The target was 4a-hydroxytetrahydrobiopterin dehydratase from Anaerolineaceae.

Target sequence (residues cited without a prefix): MSQWERVENVPFNDPKEGYLKTLTILPGLGMEIWKTREIANLILARKNMGDHSIQCNIMFNFNNTVSISMDSEVDDERTLDELASKILAAISG

Starting antibody Fv (heavy chain H: and light chain L:, each numbered sequentially): VH: EVQLVQSGAEVKKPGESLKISCKASGYSLTISIIGWVRQMPGKGLEWMGIITPGGSDMRYSPSFQGQVTISADKSISTAYLQWSSLKASDTAMYYCARFDGGIVPFGYWGQGTLVTVSS VL: DIQMTQSPSSLSASVGDRVTITCQASQDVDHLLNWYQQKPGKAPKLLIYDAENLHTGVPSRFSGSGSGTDFTLTISSLQPEDIATYYCQQDGYRRGMTFGQGTKVEIK

Predicted structure:
């Protein structure tokens, strides 16, 4: 099992703005949003890899950051880092 | 193993201040949601609010907005519930509870802190 | 706020009986509905999360079902140690983390 976690700066003063934007972006990255916890600006998503999925949790914070965590039983940390980077680029773009 | 340890029971008089604590130990994540739940004597469970210690974001139930302060010290993995002026109606059991990365909601509960407010 | 209404408020059943407790949300909460057990003098314990997922260590006689506004907790064969108050809770999907009023279960 591989686990990846980062807290990164984002261009959102209001975490709800980042949350709402991310809801619209993730499907275009092949990610399924299966749960949200709006009170915490938290998105629970997964990336379908065919025979398995990567679990991805995204939470927008009031200090202009986003917390991203990912779990996979089969993918290495480099693969998880690449997916996280794509998500961060899309959120910031 | 995740464990939530709350501060001990309190006996207070109306008008006094109080700050109770909930210390999380074991598994630690940057995505962590800690909530406070009140249970008045003989009554059901009431959510009071949540805090995300990584971002210091506090969200309150409307019934508790302005009535209590929820805070955290992320350096020691501790959440707090605080009153500036206690009332007799604050007599209750107070629980903290924790999400684990959003997958297991309130899967871990503290043992409770009994607060008694009487003259 | 979303109101959560449980039925019944209390029940008494024999060991081995099938027990069903229902929970109704005032608004659609999708699958974001959890069930807790609280024994007298103890903290609540998570039984079921997201309507139907059994939490680790919970006996298989407990099950959950439902979506939207109507949810059910079932105990397939009531045991003496199941004497408790059971609470449903919607978990922050729309507005807050509201609990139902509770259902007290006793053995006849």
């Amino acid at each position: 099992m591989s686990q990846w976690e980062r807290v990164e700066n984002v261009p959102f003063n209001d975490p709800k703005e980042g949350y709402l934007k991310t809801l619209t972006i993730l499907p275009g990255l092949g990610m399924e949003i299966w749960k949200t916890r709006e009170i915490a600006n938290l998105i629970l998503a997964r990336k379908n890899m065919g025979d398995h999925s990567i679990q991805c949790n995204i939470m927008f914070n009031f200090n202009n950051t986003v917390s991203i965590s990912m779990d996979s039983e089969v993918d290495d940390e480099r693969t998880l880092d690449e997916l996280a980077s794509k998500i961060l680029a899309a959120i910031s773009g | 193993e995740v464990q939530l340890v709350q501060s001990g029971a309190e006996v207070k008089k109306p008008g006094e201040s109080l700050k109770i604590s909930c210390k999380a130990s074991g598994y630690s994540l940057t995505i962590s949601i800690i909530g406070w739940v009140r249970q008045m004597p003989g009554k059901g469970l009431e959510w009071m609010g949540i805090i995300t210690p990584g971002g210091s974001d506090m969200r309150y139930s409307p019934s508790f907005q302005g009535q209590v302060t929820i805070s955290a010290d992320k350096s020691i993995s501790t959440a707090y519930l605080q009153w500036s002026s206690l009332k007799a109606s604050d007599t209750a059991m107070y629980y903290c509870a924790r999400f684990d990365g959003g997958i297991v909601p309130f899967g871990y509960w503290g043992q409770g802190t009994l607060v008694t407010v009487s003259s | 706020d979303i109101q959560m209404t449980q039925s019944p408020s209390s029940l008494s059943a024999s060991v081995g009986d099938r027990v069903t407790i229902t929970c109704q949300a005032s608004q659609d909460v999708d699958h974001l509905l959890n069930w807790y057990q609280q024994k007298p003098g103890k903290a609540p314990k998570l039984l079921i999360y997201d309507a139907e997922n059994l939490h680790t260590g919970v006996p298989s006689r407990f099950s959950g079902s439902g979506s939207g506004t109507d949810f059910t907790l079932t105990i397939s064969s009531l045991q003496p140690e199941d004497i408790a108050t059971y609470y449903c809770q919607q978990d922050g999907y729309r507005r807050g983390m509201t609990f139902g009023q509770g259902t007290k279960v006793e053995i006849k």

All structures and statements about binding came from computational predictions of the interface, and none was measured.

## Step 1: L:M97W

The L:M97W replacement was predicted to help binding. In CDR-L3, L:M97 had made no steady contact with the target, whereas L:W97 packed against I39, a loop residue also contacted by H:W47 and H:I50. The larger indole probably extended the hydrophobic enclosure of this side chain. Elsewhere, H:D57 gained a hydrogen bond to the F62 backbone, and L:R94 came to rest against E38. The variant became the incumbent.

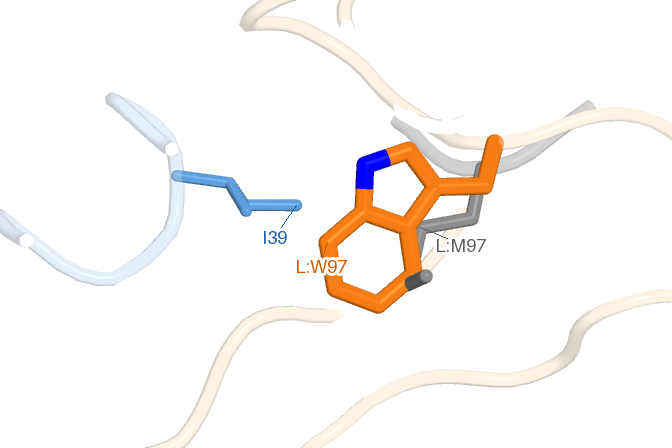
L:M97W beside target I39, with the old side chain in gray, the new one in orange and target residues in blue. Throughout, dashed lines are the polar contacts of just the one model drawn; a bond that most other predictions lack is treated as absent in the text.

## Step 2: H:T30I, H:I50L, H:D57L and L:R94T

Compared with the incumbent, the variant carrying H:T30I, H:I50L, H:D57L and L:R94T was predicted to bind more tightly. In CDR-H1, H:I30 gave up the threonine's hydrogen bonds to E5 but extended its packing from E5 and S67 to R6 and V7. In CDR-H2, H:L57 lay against A40 and F62, where the aspartate had contacted N61 and F62 and bonded to the F62 backbone. H:L50 and L:T94 kept their predecessors' contacts with I39 and E38, respectively, while H:R59 lost contact with F62.

Added nonpolar packing may have outweighed the lost hydrogen bonds, although no single replacement could be credited. All four were carried forward.

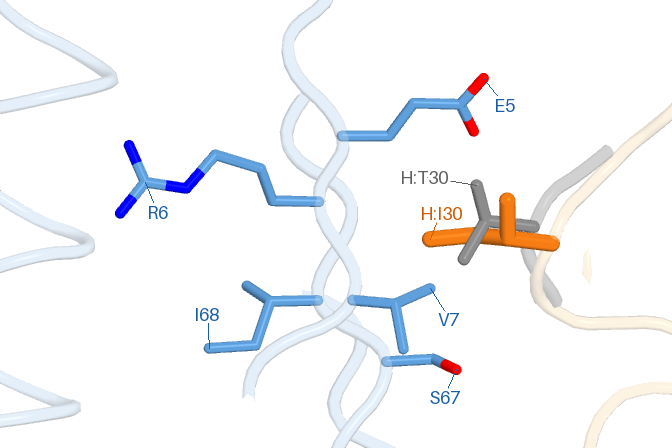
H:T30I with target E5, R6, V7, S67 and I68.

## Step 3: H:L57V and H:P105G

The pairing of H:L57V and H:P105G was judged a large loss for predicted binding. The shorter H:V57 no longer reached A40 or F62 and only grazed I39. In CDR-H3, H:G105 lost the proline's marginal contact with R37 and may have loosened the loop. The binder shifted on the target, separating H:I30 from R6 and V7, and H:T52 from M59. The incumbent was retained.

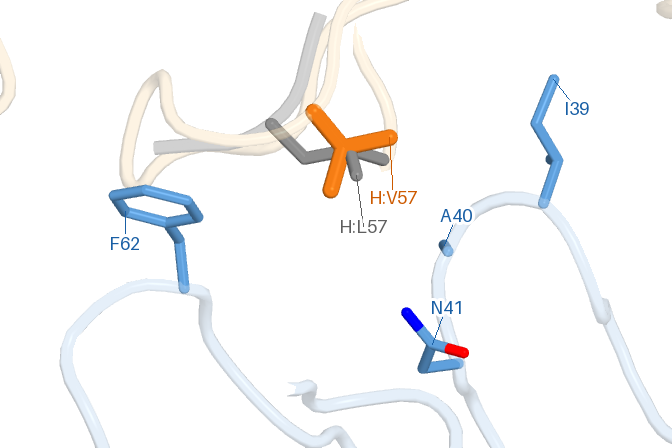
H:L57V with target I39, A40, N41 and F62.

## Step 4: H:G102P, H:I103V and H:P105W

Modelling suggested that H:G102P, H:I103V and H:P105W together left affinity far lower than before. The backbones of H:G102 and H:I103 had both hydrogen-bonded to R37, and the isoleucine had packed against W34, L44 and Q55. Both bonds disappeared, H:P102 only brushed W34, Q55 and N57, and H:V103 kept W34 alone.

Although H:W105 packed against R37, the pose moved, H:F99 lost R37, and H:G101 lost its backbone bond to N57. Proline's restricted backbone and valine's shorter reach may both have spoiled the fit of CDR-H3. None of the replacements was kept.

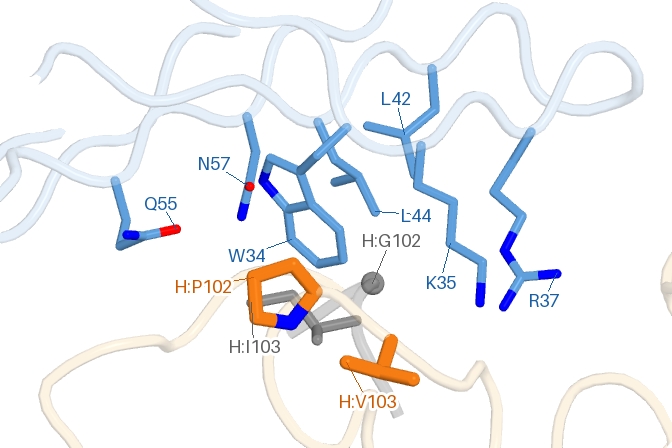
H:I103V and H:G102P with nearby target residues, including W34, R37, L44, Q55 and N57.

## Step 5: L:T94H

With L:T94H, the binder appeared in the prediction to hold the target about as tightly as before. Histidine rested against E38 just as threonine had, suggesting that this CDR-L3 position tolerated a larger polar side chain without profiting from it. L:T94 stayed.

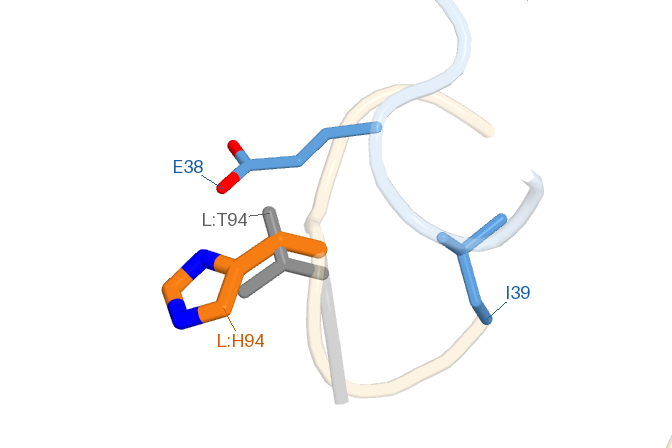
L:T94H with target E38 and I39.

## Step 6: H:G55A and L:D50G

The computed effect of H:G55A with L:D50G was strongly unfavorable. In the incumbent, H:G55 in CDR-H2 formed a main-chain hydrogen bond with the F62 backbone, and L:D50 in CDR-L2 formed a salt bridge with K35. The variant could not be placed reliably on the target, so its contacts were unknown. Glycine could not supply the aspartate's charge, and alanine may have disfavored a backbone conformation open to glycine. The incumbent stood.

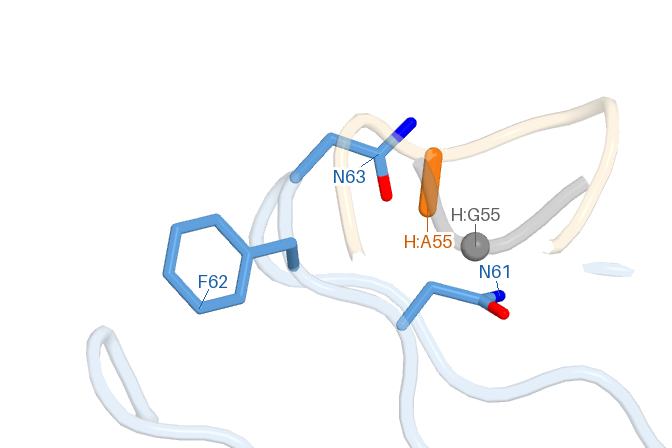
H:G55A with target N61, F62 and N63.

## Step 7: H:I31L, H:R59N, H:F99Y and H:G102A

The combined H:I31L, H:R59N, H:F99Y and H:G102A change was predicted to hurt binding severely, and gave no dependable pose. All four original residues had engaged the target. H:I31 lay across the strand residues L42, N57, M59 and S67, and H:R59 packed against I39 and bonded to its backbone. H:F99 and the H:G102 backbone both met R37. Even conservative replacements might disturb such closely fitted sites, but their separate effects were unresolved. The set was discarded.

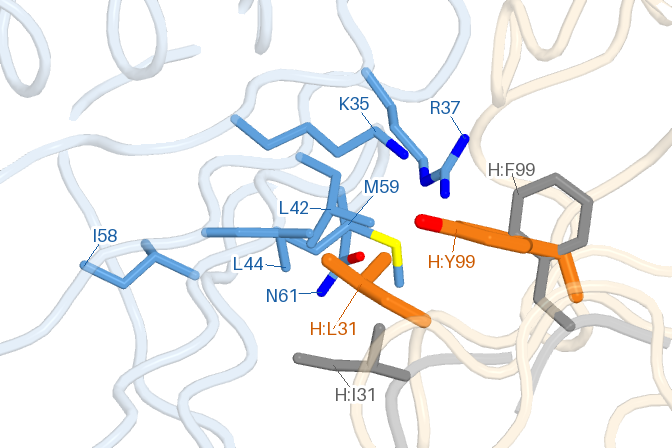
H:I31L and H:F99Y, laid onto the earlier design's pose, with target residues including K35, R37, L42 and M59.

## Step 8: L:L32Y

The L:L32Y variant and the incumbent were predicted to bind about equally. In CDR-L1, the leucine had only skimmed K35, while the tyrosine packed against it, as an aromatic ring can along a lysine's aliphatic stem. H:I30 also gained a backbone hydrogen bond to E5. These additions brought no clear advantage, and the replacement was not adopted at this step.

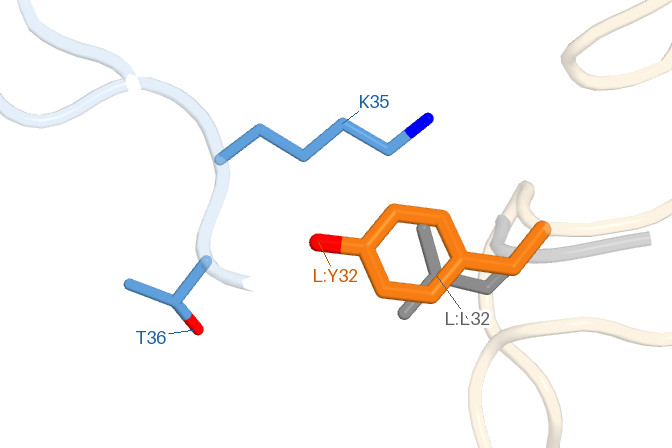
L:L32Y with target K35 and T36.

## Step 9: H:I33Y, H:G55Y and H:P105R

Together, H:I33Y, H:G55Y and H:P105R amounted to a major setback for predicted binding. H:I33 had packed against A40, H:G55 had bonded to the F62 backbone, and H:P105 had lightly touched R37. No trustworthy arrangement emerged for the variant. The tyrosines may have crowded the interface, and the arginine may have been repelled by R37. As in step 6, H:G55 was replaced alongside other changes, so its role remained uncertain. The incumbent was unchanged.

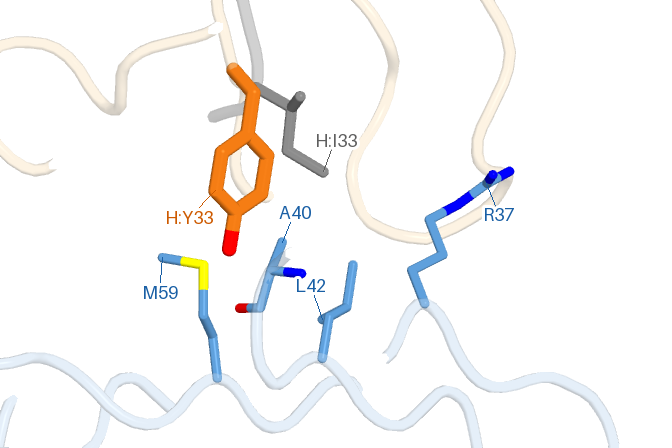
H:I33Y, laid onto the earlier design's pose, with target R37, A40, L42 and M59.

## Step 10: H:M58T and H:V104L

The prediction for H:M58T with H:V104L left affinity about where it had been. Neither methionine nor threonine at H:58 in CDR-H2 contacted the target steadily, and H:L104 in CDR-H3 lost only the valine's faint contact with R37. H:I31 additionally reached I68. Both replaced positions seemed peripheral to the interface, and neither replacement was kept.

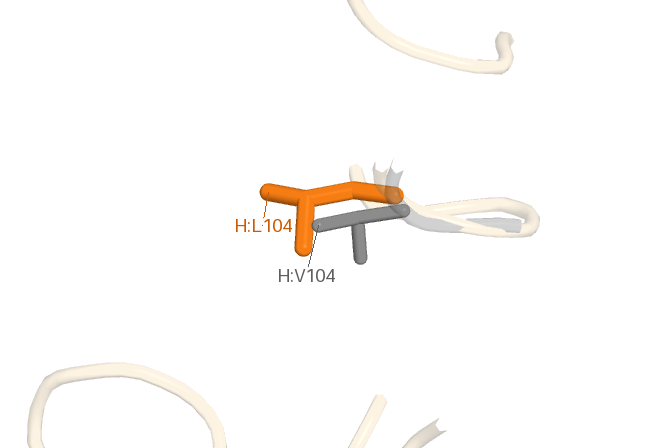
H:V104L, with no target residue close enough to be drawn.

## Step 11: H:I31L and L:D91F

With H:I31L and L:D91F, the binder was expected to bind far less tightly, and no reliable complex was obtained. The pair altered the branching of the side chain lying on L42, N57, M59 and S67, and removed the CDR-L3 carboxylate that had formed a salt bridge with R37. Phenylalanine would add bulk beside that arginine without balancing its charge. Either change could have been responsible, and both were dropped.

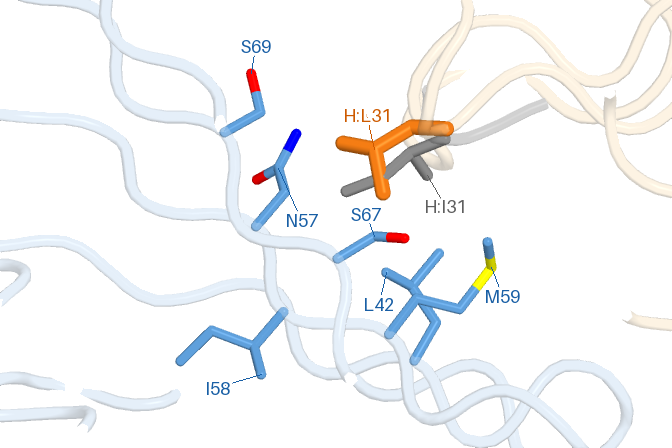
H:I31L with target L42, N57, I58, M59, S67 and S69.

## Step 12: H:R59V

H:R59V had essentially no effect on computed binding. The valine in CDR-H2 preserved the arginine's packing against I39 but could not reproduce its hydrogen bond to the I39 backbone. That bond therefore seemed dispensable, at least while the packing was maintained. The incumbent kept H:R59.

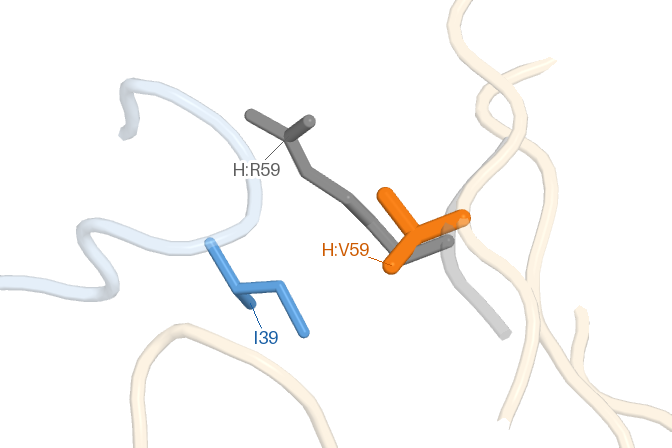
H:R59V beside target I39.

## Step 13: H:G54Y, L:L32Y and L:T94S

The joint H:G54Y, L:L32Y and L:T94S change was predicted to improve binding. H:G54 in CDR-H2 had made only glancing contact with N61 and N63, whereas the tyrosine reached V7. L:Y32 packed against K35 and this time also hydrogen-bonded to the T36 backbone, while L:S94 kept the contact with E38.

Because L:L32Y alone had been neutral in step 8, the gain probably required at least one of the other replacements. All three entered the incumbent.

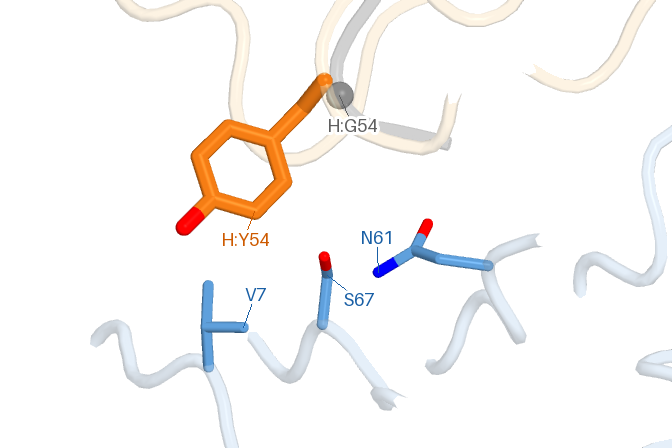
H:G54Y with target V7, N61 and S67.

## Step 14: H:F99L

Set against the incumbent, the H:F99L variant showed about the same predicted affinity. Leucine packed against R37 as phenylalanine had, suggesting that this CDR-H3 contact did not need an aromatic ring. Elsewhere, H:S28 gained a hydrogen bond to E5, while H:I30 lost R6 and L:Y32 lost its bond to the T36 backbone. H:F99 was retained.

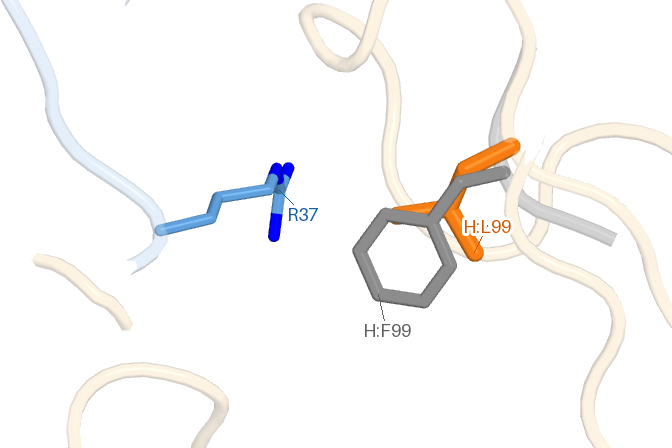
H:F99L beside target R37.

## Step 15: H:L29S and H:G101L

H:L29S with H:G101L counted as a gain for predicted binding. H:L29 in CDR-H1 had lacked any steady target contact, whereas the serine hydrogen-bonded to E5, a natural partner for a hydroxyl. In CDR-H3, H:L101 gave up the glycine's backbone bond to N57 and only brushed N57 and D71. The new bond to E5 was the more evident explanation, but neither replacement was tested alone. Both were carried forward.

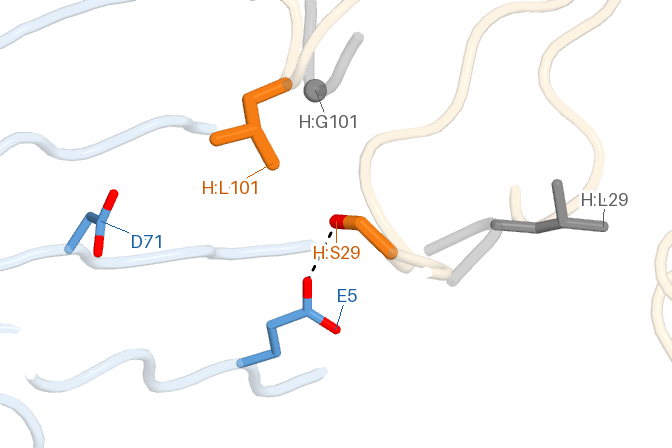
H:G101L and H:L29S with target E5 and D71.

## Step 16: H:S56E

Modelling indicated that H:S56E left affinity essentially unchanged. The serine in CDR-H2 had made slight contact with F62, and the glutamate made similarly slight contact with F62 and N63. The added charge apparently found no partner at this edge of the interface, and H:S56 remained.

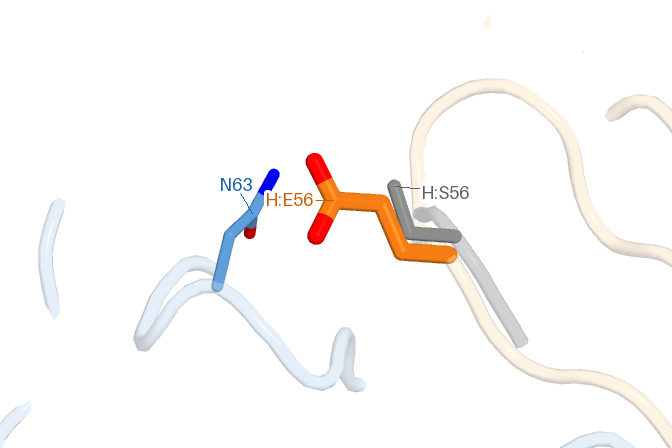
H:S56E beside target N63.

## Step 17: H:I31L, H:Y54F, H:S56G and L:D50T

With H:I31L, H:Y54F, H:S56G and L:D50T, the modelled binder appeared to bind much less tightly. H:L31 kept N57, M59, S67 and S69 but lost L42, and L:T50 reduced the salt bridge with K35 to a hydrogen bond. H:F54 packed against V7, whereas H:Y54 in the current incumbent only grazed N61 and N63. H:G56 stayed marginal to F62, and H:I30 gained a backbone bond to S67.

The lost L42 packing and charge pair were plausible causes, since every variant containing H:I31L or lacking L:D50 had fared badly, though always with other replacements present. The incumbent was kept.

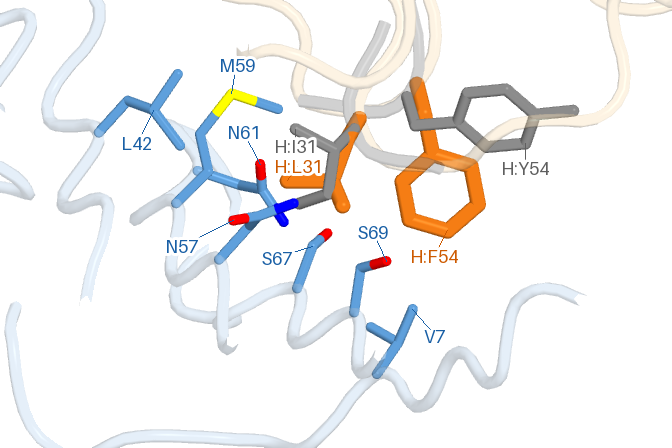
H:I31L and H:Y54F with target residues including V7, L42, N57, M59, S67 and S69.

## Step 18: H:T52V

The predicted effect of H:T52V on binding was unfavorable. Valine packed against M59 as threonine had, and H:I33 also reached M59, but H:I30 lost R6 and H:I31 lost S67. Since the two side chains are similar in shape, the hydroxyl may have helped to position CDR-H2 and the neighboring CDR-H1, although the contacts did not establish this. The replacement was rejected.

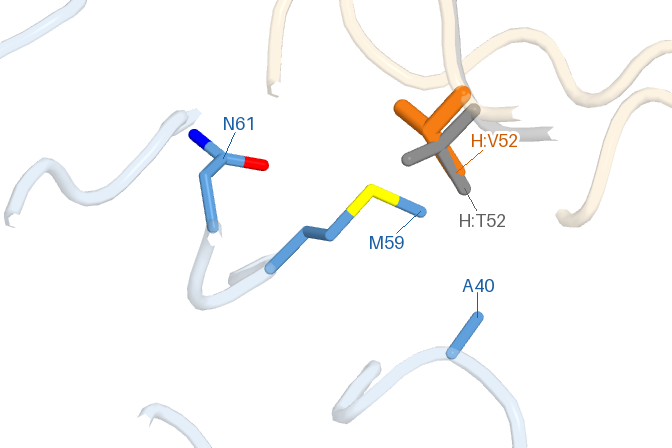
H:T52V with target A40, M59 and N61.

## Final design and target preferences

The best design was the incumbent from step 15, which had a confidently modelled interface and was predicted to bind far better than the start. It carried H:L29S, H:T30I, H:I50L, H:G54Y, H:D57L, H:G101L, L:L32Y, L:R94S and L:M97W.

Final sequence: VH: EVQLVQSGAEVKKPGESLKISCKASGYSSIISIIGWVRQMPGKGLEWMGLITPYGSLMRYSPSFQGQVTISADKSISTAYLQWSSLKASDTAMYYCARFDLGIVPFGYWGQGTLVTVSS VL: DIQMTQSPSSLSASVGDRVTITCQASQDVDHYLNWYQQKPGKAPKLLIYDAENLHTGVPSRFSGSGSGTDFTLTISSLQPEDIATYYCQQDGYSRGWTFGQGTKVEIK

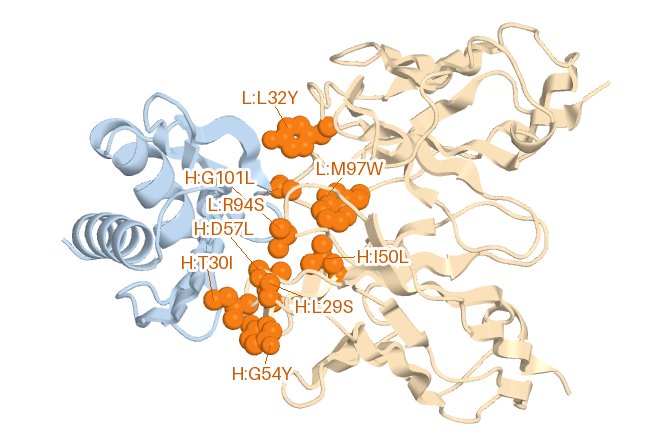
The whole final complex, with the target in pale blue, the binder in pale orange and side chains differing from the start as orange spheres.

The predictions favored hydrophobic enclosure of I39 by H:W47, H:L50 and L:W97, the tryptophan at L:97 being the only gain traced to a single replacement. Aliphatic side chains also carried the contacts of H:I30 with E5, R6, V7 and S67, of H:I31 with the strand surface around L42 and M59, of H:L57 with A40 and F62, and of H:I103 with W34, L44 and Q55.

Among polar contacts, the favored designs kept aspartates at L:50 and L:91 opposite K35 and R37, glycines at H:55 and H:102 for backbone bonds to F62 and R37, and threonine at H:52 beside M59. The best also offered a serine at H:29 to E5 and a tyrosine at L:32 to K35 and T36. H:56, H:58, H:59, H:99, H:104 and L:94 tolerated some variation.

The predictions argued against valine at H:52 and, on evidence from combined replacements only, against leucine at H:31, shorter side chains at H:57 or H:103, added bulk at H:33, any side chain at H:55 or H:102, and removal of either aspartate.